The target is a YokE-like PH domain-containing protein from Actinomycetes.

Target sequence: MPVPRPLRERCREFLGIDGEIRYIFPALAFGGGAGFIFVVTDDQVAVISTGAMSRGTPRSVWGSYPRGTRIGPVETGVGASFEFGGAVFELDDEYVPVVNAADAEIFARDSLPRDPLPDL

Starting minibinder sequence: MSFNERKRLKNIRLLEEAYRELRELMASDDEDYSENARHYRAQIFYYRKYIADASDLIALERAAA

This is the structural model for those sequences.
């Protein structure tokens, strides 16, 4: 599931973003205690801390990095994790493609194919 | 069932869910259509890749058995 609109808009307001959020996904600190939201725009990768008690409330900017900063690779196995900014994060498997897509866009914007809606 | 077979089945279920959610998004009047569609297109693209990769590994495992 994409991050819900209310949370996406709280993050946009918190960061002062005027433009498009390209990718957004929640993550946890290793061990599952503290919540974070990764926000990818054309200009930056921003990491918002939401703390342990509420995962829908931005509390502080944990870090802000140039857009060319790679988020992955995501290690997969029992669960999904990655190292970023000197810390280890965990994420739900459903967001692994989002991280991969964000990293792919470093080299070519709109790198995802525009498949017709599926006829699976 | 092997690890790769389990991963393949998991990714098929995730792919089907992503397609269903994208169809629901297209039927909605969502102000965030472009941003939400990008999320699902990323899922669809990579889940198809993961299924193909797992299928290749399963074939190698079976050939080696």
């Amino acid at each position: 599931m994409p991050v819900p609109r209310p949370l996406r808009e709280r993050c946009r307001e918190f960061l002062g973003i005027d433009g498009e959020i390209r990718y957004i996904f929640p993550a946890l600190a290793f061990g599952g205690g503290a919540g974070f939201i990764f926000v990818v725009t054309d200009d930056q990768v921003a990491v918002i801390s939401t703390g342990a008690m509420s995962r829908g409330t931005p509390r502080s900017v944990w870090g802000s990095y140039p857009r060319g900063t790679r988020i992955g690779p995501v290690e997969t196995g029992v669960g999904a994790s990655f190292e970023f900014g000197g810390a280890v994060f965990e994420l739900d498997d459903e967001y692994v493609p989002v991280v991969n897509a964000a990293d792919a866009e470093i080299f070519a914007r709109d790198s995802l194919p525009r498949d017709p809606l599926p006829d699976l | 069932m092997s690890f790769n077979e389990r991963k393949r089945l998991k990714n098929i279920r995730l792919l089907e869910e992503a397609y269903r959610e994208l169809r629901e998004l297209m039927a909605s009047d969502d102000e965030d259509y472009s941003e939400n569609a990008r999320h699902y297109r990323a899922q669809i693209f990579y889940y198809r890749k993961y299924i193909a990769d797992a299928s290749d590994l399963i074939a190698l495992e079976r050939a080696a058995a």

All structures and binding outcomes described here come from computation, and none has been measured.

The first variant combines p.Lys7Gly and p.Asp32His, and the modelled interaction stays about the same. Lys7, in the binder's first helix, has no stable target contact to lose. In the binder's loop, histidine still rests against target Arg5, giving up the aspartate's salt bridge to it but also ending a like-charge approach to target Glu9. These effects may offset each other. The starting design is kept.

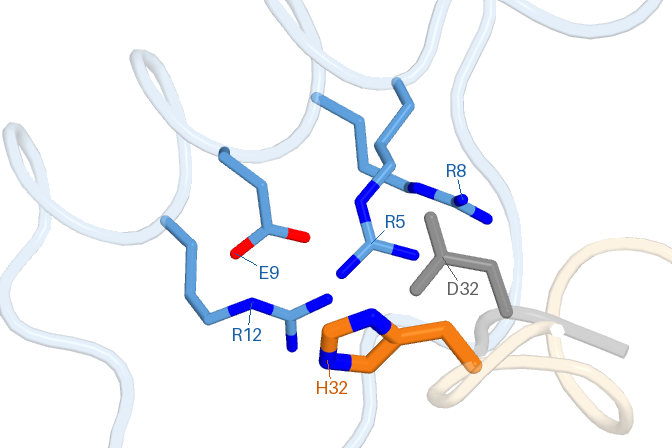
The p.Asp32His edit near target Arg5 and Glu9, with the old side chain gray, the new one orange and target residues blue. The close-ups each come from a single predicted structure, whose polar contacts are dashed; the text counts only contacts that most of the models share.

With p.Tyr46Asn and p.Tyr47Arg, both in the second helix, the modelled interaction gets weaker. Binder Tyr46 covers target Pro97, Asn100 and Ala101, whereas asparagine keeps only the Pro97 packing and a hydrogen bond to Asn100. Arg47 trades packing against Pro97 for a salt bridge to target Asp93. Lost aromatic surface is a plausible cause, though neither edit can be singled out.

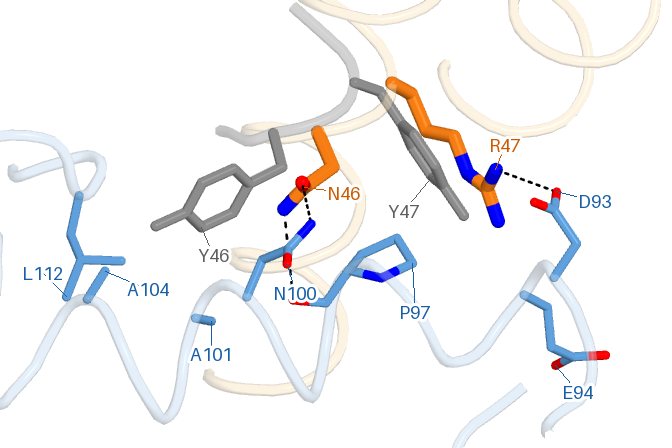
The p.Tyr46Asn and p.Tyr47Arg edits beside target Asp93, Pro97, Asn100 and Ala101.

The first-helix edit p.Tyr19Lys makes the modelled interaction stronger. The tyrosine lies against target Leu120, while the lysine has no settled partner here, and binder Arg41 gains contact with target Pro116. Removing the ring may let the target's tail settle differently, but the contacts offer no firm explanation. The edit is carried forward.

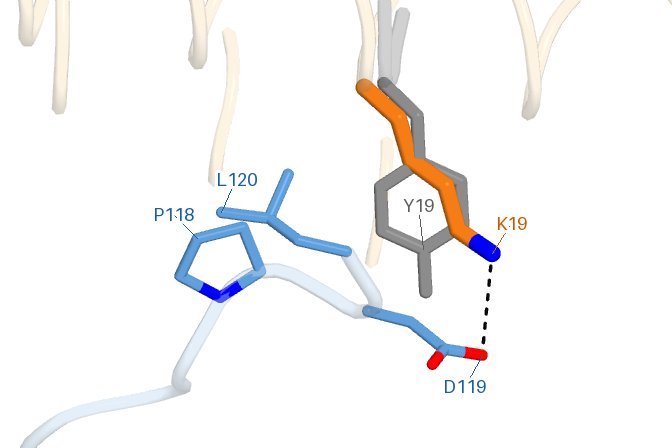
The p.Tyr19Lys edit near target Pro118, Asp119 and Leu120.

Pairing p.Glu21Ser with p.Tyr46Val gives a weaker modelled interaction than the best design so far. Glu21, in the first helix, only grazes target Met1, and serine loses that touch. Val46 reaches target Pro97 but not Asn100 or Ala101, and binder Lys10 loses its salt bridge to target Asp93. Valine may be too short for this patch, although its effect is not isolated.

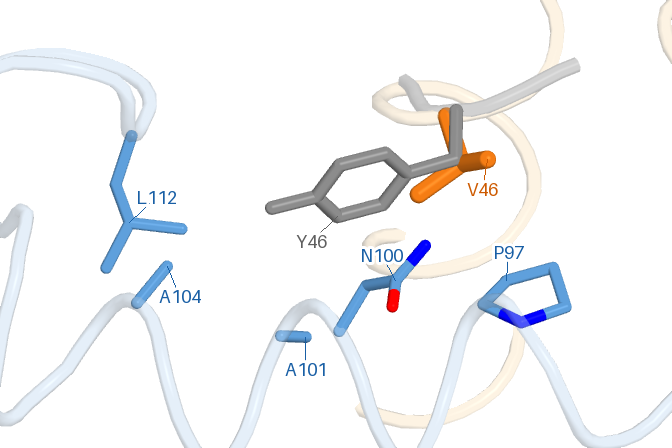
The p.Tyr46Val edit beside target Pro97, Asn100 and Ala101.

When p.His39Leu and p.Arg41Asn are made together in the second helix, the modelled interaction gets much weaker. Binder His39 nestles among target Met1, Pro2, Tyr95 and Val98, of which leucine retains only Pro2 and Val98. Asn41 still meets target Pro116 but lacks arginine's length and charge. Either edit, or both, could be responsible.

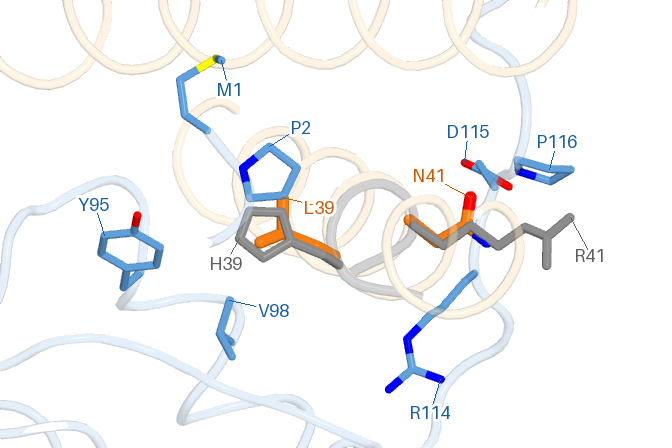
The p.His39Leu and p.Arg41Asn edits with target Met1, Pro2, Tyr95, Val98 and Pro116.

The edit p.Tyr46Phe leaves the modelled interaction essentially unchanged. Phenylalanine loses the hydrogen bond to the backbone of target Asn100 but preserves the packing against Pro97, Asn100 and Ala101, suggesting that the ring matters more than its hydroxyl. Tyrosine is retained.

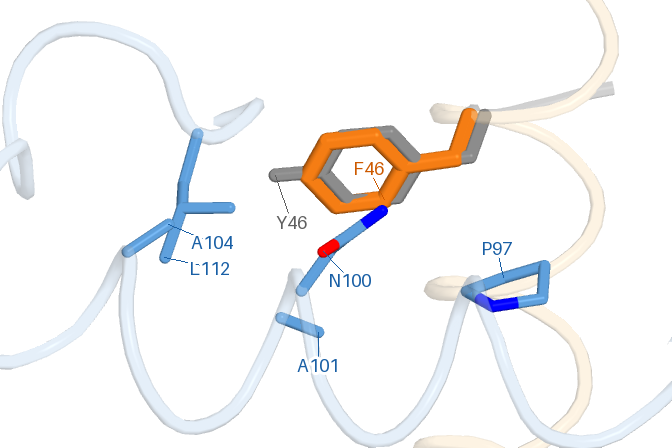
The p.Tyr46Phe edit beside target Pro97, Asn100 and Ala101.

One position along, p.Tyr47Phe strengthens the modelled interaction. Phenylalanine keeps the contact with target Pro97 and adds Glu94, while binder Tyr50 comes to rest on target Val96 and Pro97. Without a hydroxyl to accommodate, the ring may fit this helical surface more closely. This variant becomes the best design so far.

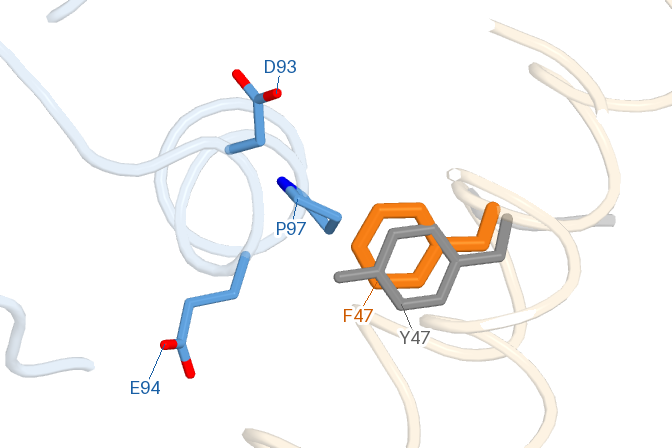
The p.Tyr47Phe edit beside target Asp93, Glu94 and Pro97.

The next variant carries p.Leu22Phe and p.Ala54Tyr, and the modelled interaction gets stronger. Neither original residue has a lasting target contact. Phe22, in the first helix, now reaches target Leu117 and Leu120, whereas Tyr54, in the second, merely brushes target Thr76. Binder Lys7 also gains a salt bridge to target Asp93. Burial of the nonpolar leucines is a reasonable explanation, but the edits are not tested apart. Both are carried forward.

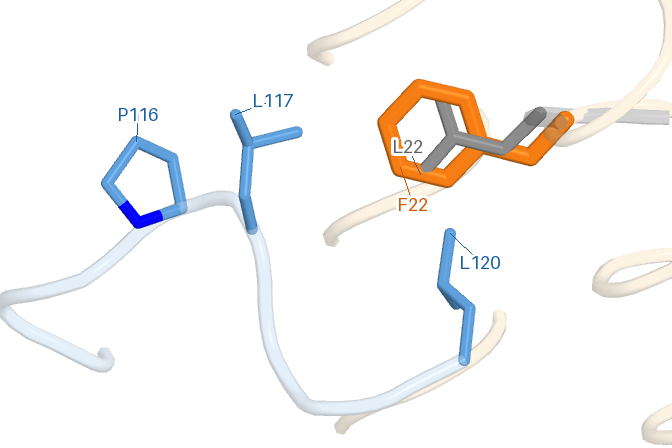
The p.Leu22Phe edit with target Pro116, Leu117 and Leu120.

On this new background, p.Tyr46Phe makes no appreciable difference to the modelled interaction. The ring keeps its packing partners and adds target Leu112, while the hydrogen bond to the Asn100 backbone disappears. The hydroxyl again looks dispensable, and the edit is not adopted.

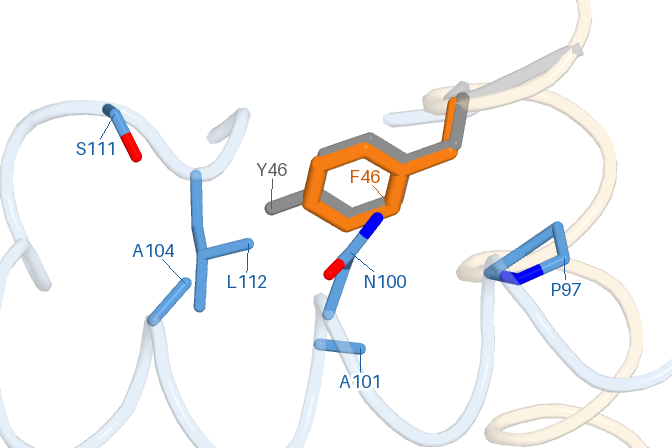
The p.Tyr46Phe edit with target Pro97, Asn100, Ala101 and Leu112.

After p.Lys7Gln, the modelled interaction holds level. The first-helix lysine's salt bridge to target Asp93 is lost, and glutamine forms nothing in its place. That pairing probably adds little, perhaps because binder Lys10 already engages the same carboxylate. Lys7 stays.

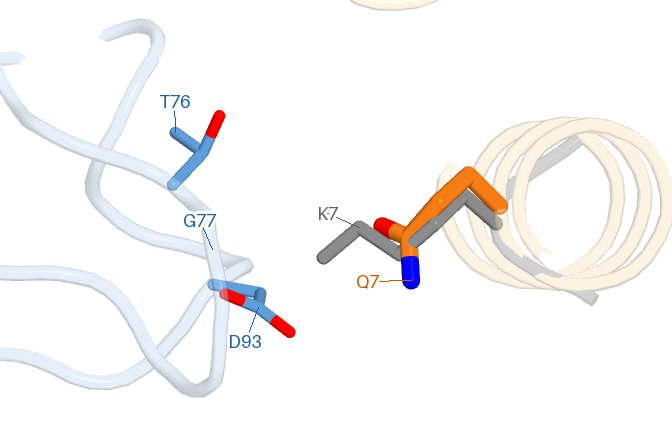
The p.Lys7Gln edit near target Thr76, Gly77 and Asp93.

Introducing p.Tyr46Arg weakens the modelled interaction. Arginine lies along target Pro97 and Asn100 but loses Ala101 and the backbone hydrogen bond, and binder Tyr50 slips off Pro97. Since phenylalanine manages without that bond, the likelier problem is a flexible, charged chain replacing a flat ring on a largely nonpolar patch.

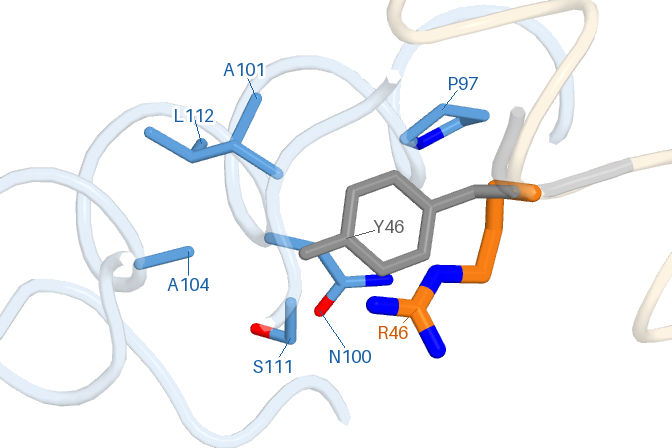
The p.Tyr46Arg edit beside target Pro97, Asn100 and Ala101.

With p.Tyr46Glu and p.Phe47Tyr together, the modelled interaction becomes much weaker. Glu46 touches target Pro97 and hydrogen-bonds to Asn100 but leaves Ala101, and Tyr47 gives up target Glu94. Binder Lys7, Lys10 and Leu14 also lose contacts with target Asp93. The variant reverses a favorable edit and places a carboxylate where shedding water is probably costly, so both changes may contribute.

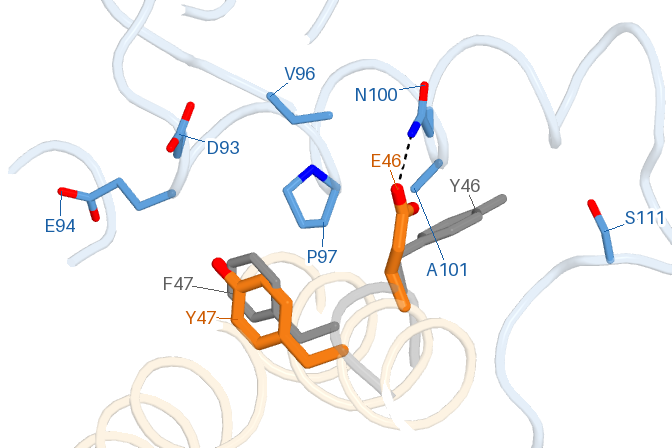
The p.Tyr46Glu and p.Phe47Tyr edits with target Asp93, Glu94, Pro97, Asn100 and Ala101.

Combining p.Glu31Pro with p.Phe45Tyr leaves the modelled interaction about where it was. In the binder's loop, proline stays against target Arg5 without the glutamate's salt bridge. In the second helix, Tyr45 keeps the ring contact with target Pro113 and adds a hydrogen bond to the backbone of target Ser111. The changes could be individually minor or could cancel, and neither is kept.

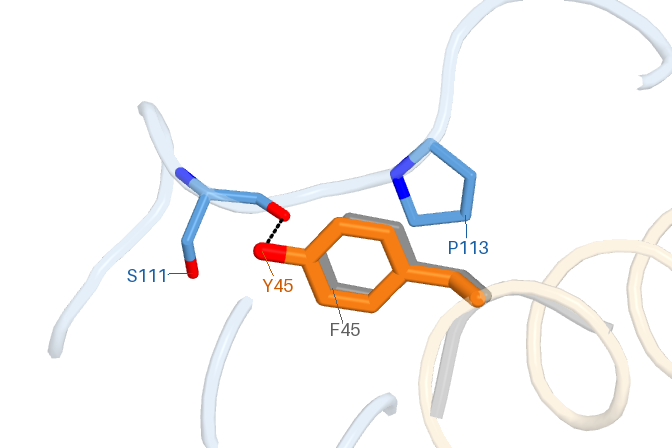
The p.Phe45Tyr edit beside target Ser111 and Pro113.

The single edit p.Arg41Ser makes the modelled interaction much weaker. Arginine leans on target Pro116, which serine does not reach. In the first helix, binder Leu14 also loses target Asp93 and Glu94, and binder Glu21 loses target Met1, so the long side chain may help seat the whole binder. Replacing it might also explain the earlier loss with Asn41, although that variant keeps the Pro116 contact and alters His39 as well.

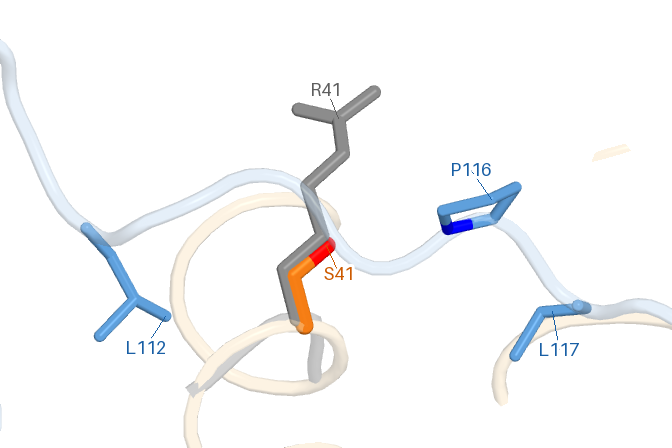
The p.Arg41Ser edit near target Leu112, Pro116 and Leu117.

Made alone, p.Phe45Tyr yields a modelled interaction comparable to that of the best design so far. Packing against target Pro113 persists, and the new hydrogen bond to the Ser111 backbone brings no evident benefit, perhaps because it only replaces bonds to water. This suggests that p.Glu31Pro is also close to neutral in the earlier pair. Phe45 is retained.

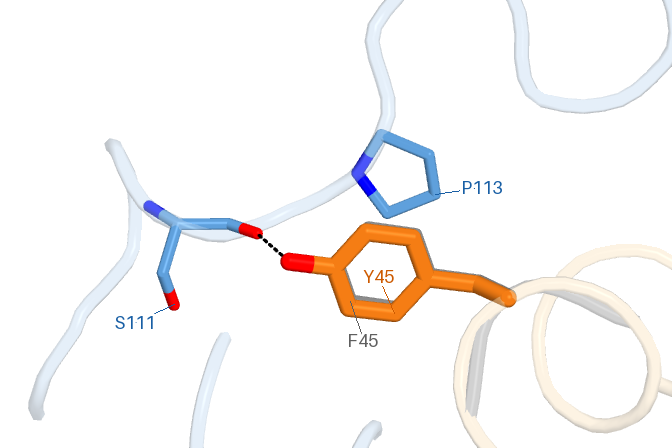
The p.Phe45Tyr edit with target Ser111 and Pro113.

With p.Ala42Leu in the second helix, the modelled interaction gets weaker. Alanine sits just within reach of target Pro97 and Ala101, whereas leucine presses against Ala101 and Pro113. Binder Arg38 and His39 gain contacts too, but binder Lys7 and Glu31 lose their salt bridges to target Asp93 and Arg5. As those bridges seem individually dispensable, the added bulk may instead be shifting how the helix sits. Alanine stays.

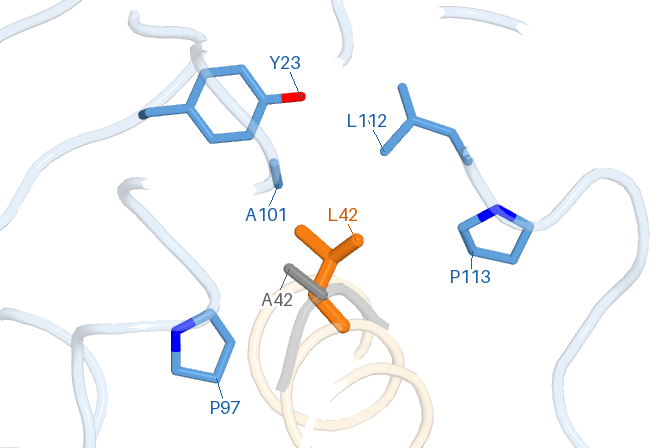
The p.Ala42Leu edit among target Tyr23, Pro97, Ala101 and Pro113.

The best design overall carries p.Tyr19Lys, p.Leu22Phe, p.Tyr47Phe and p.Ala54Tyr. Its modelled interaction is much stronger than that of the starting design, and its interface is predicted with confidence. In this complex, binder Lys19 joins Phe22 against target Leu120.

Final sequence: MSFNERKRLKNIRLLEEAKREFRELMASDDEDYSENARHYRAQIFYFRKYIADYSDLIALERAAA

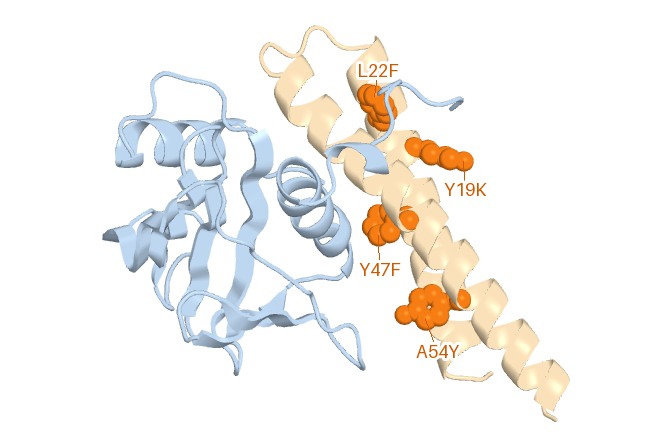
The whole final complex, with the target pale blue, the binder pale orange and side chains that differ from the start shown as orange spheres.

Against this target, the predictions favor a binder whose second helix lays aromatic rings around target Pro97: tyrosine or phenylalanine at position 46 and phenylalanine at 47, with Tyr50 alongside. They also favor arginine at 41, a small residue at 42 and either phenylalanine or tyrosine at 45. His39 is best retained, though it is replaced only together with Arg41. Facing the leucines of the target's tail, the preferred binder has lysine over tyrosine at 19 and phenylalanine at 22, the latter supported only jointly with Tyr54.

Binder Glu31, Asp32 and Glu35 complement target Arg5, Arg8 and Arg12, but variants lacking the salt bridge at binder position 7, 31 or 32 fare about as well, and Glu35 is untested. The predictions argue against short or charged side chains at 46, shortening Arg41 and adding bulk at 42.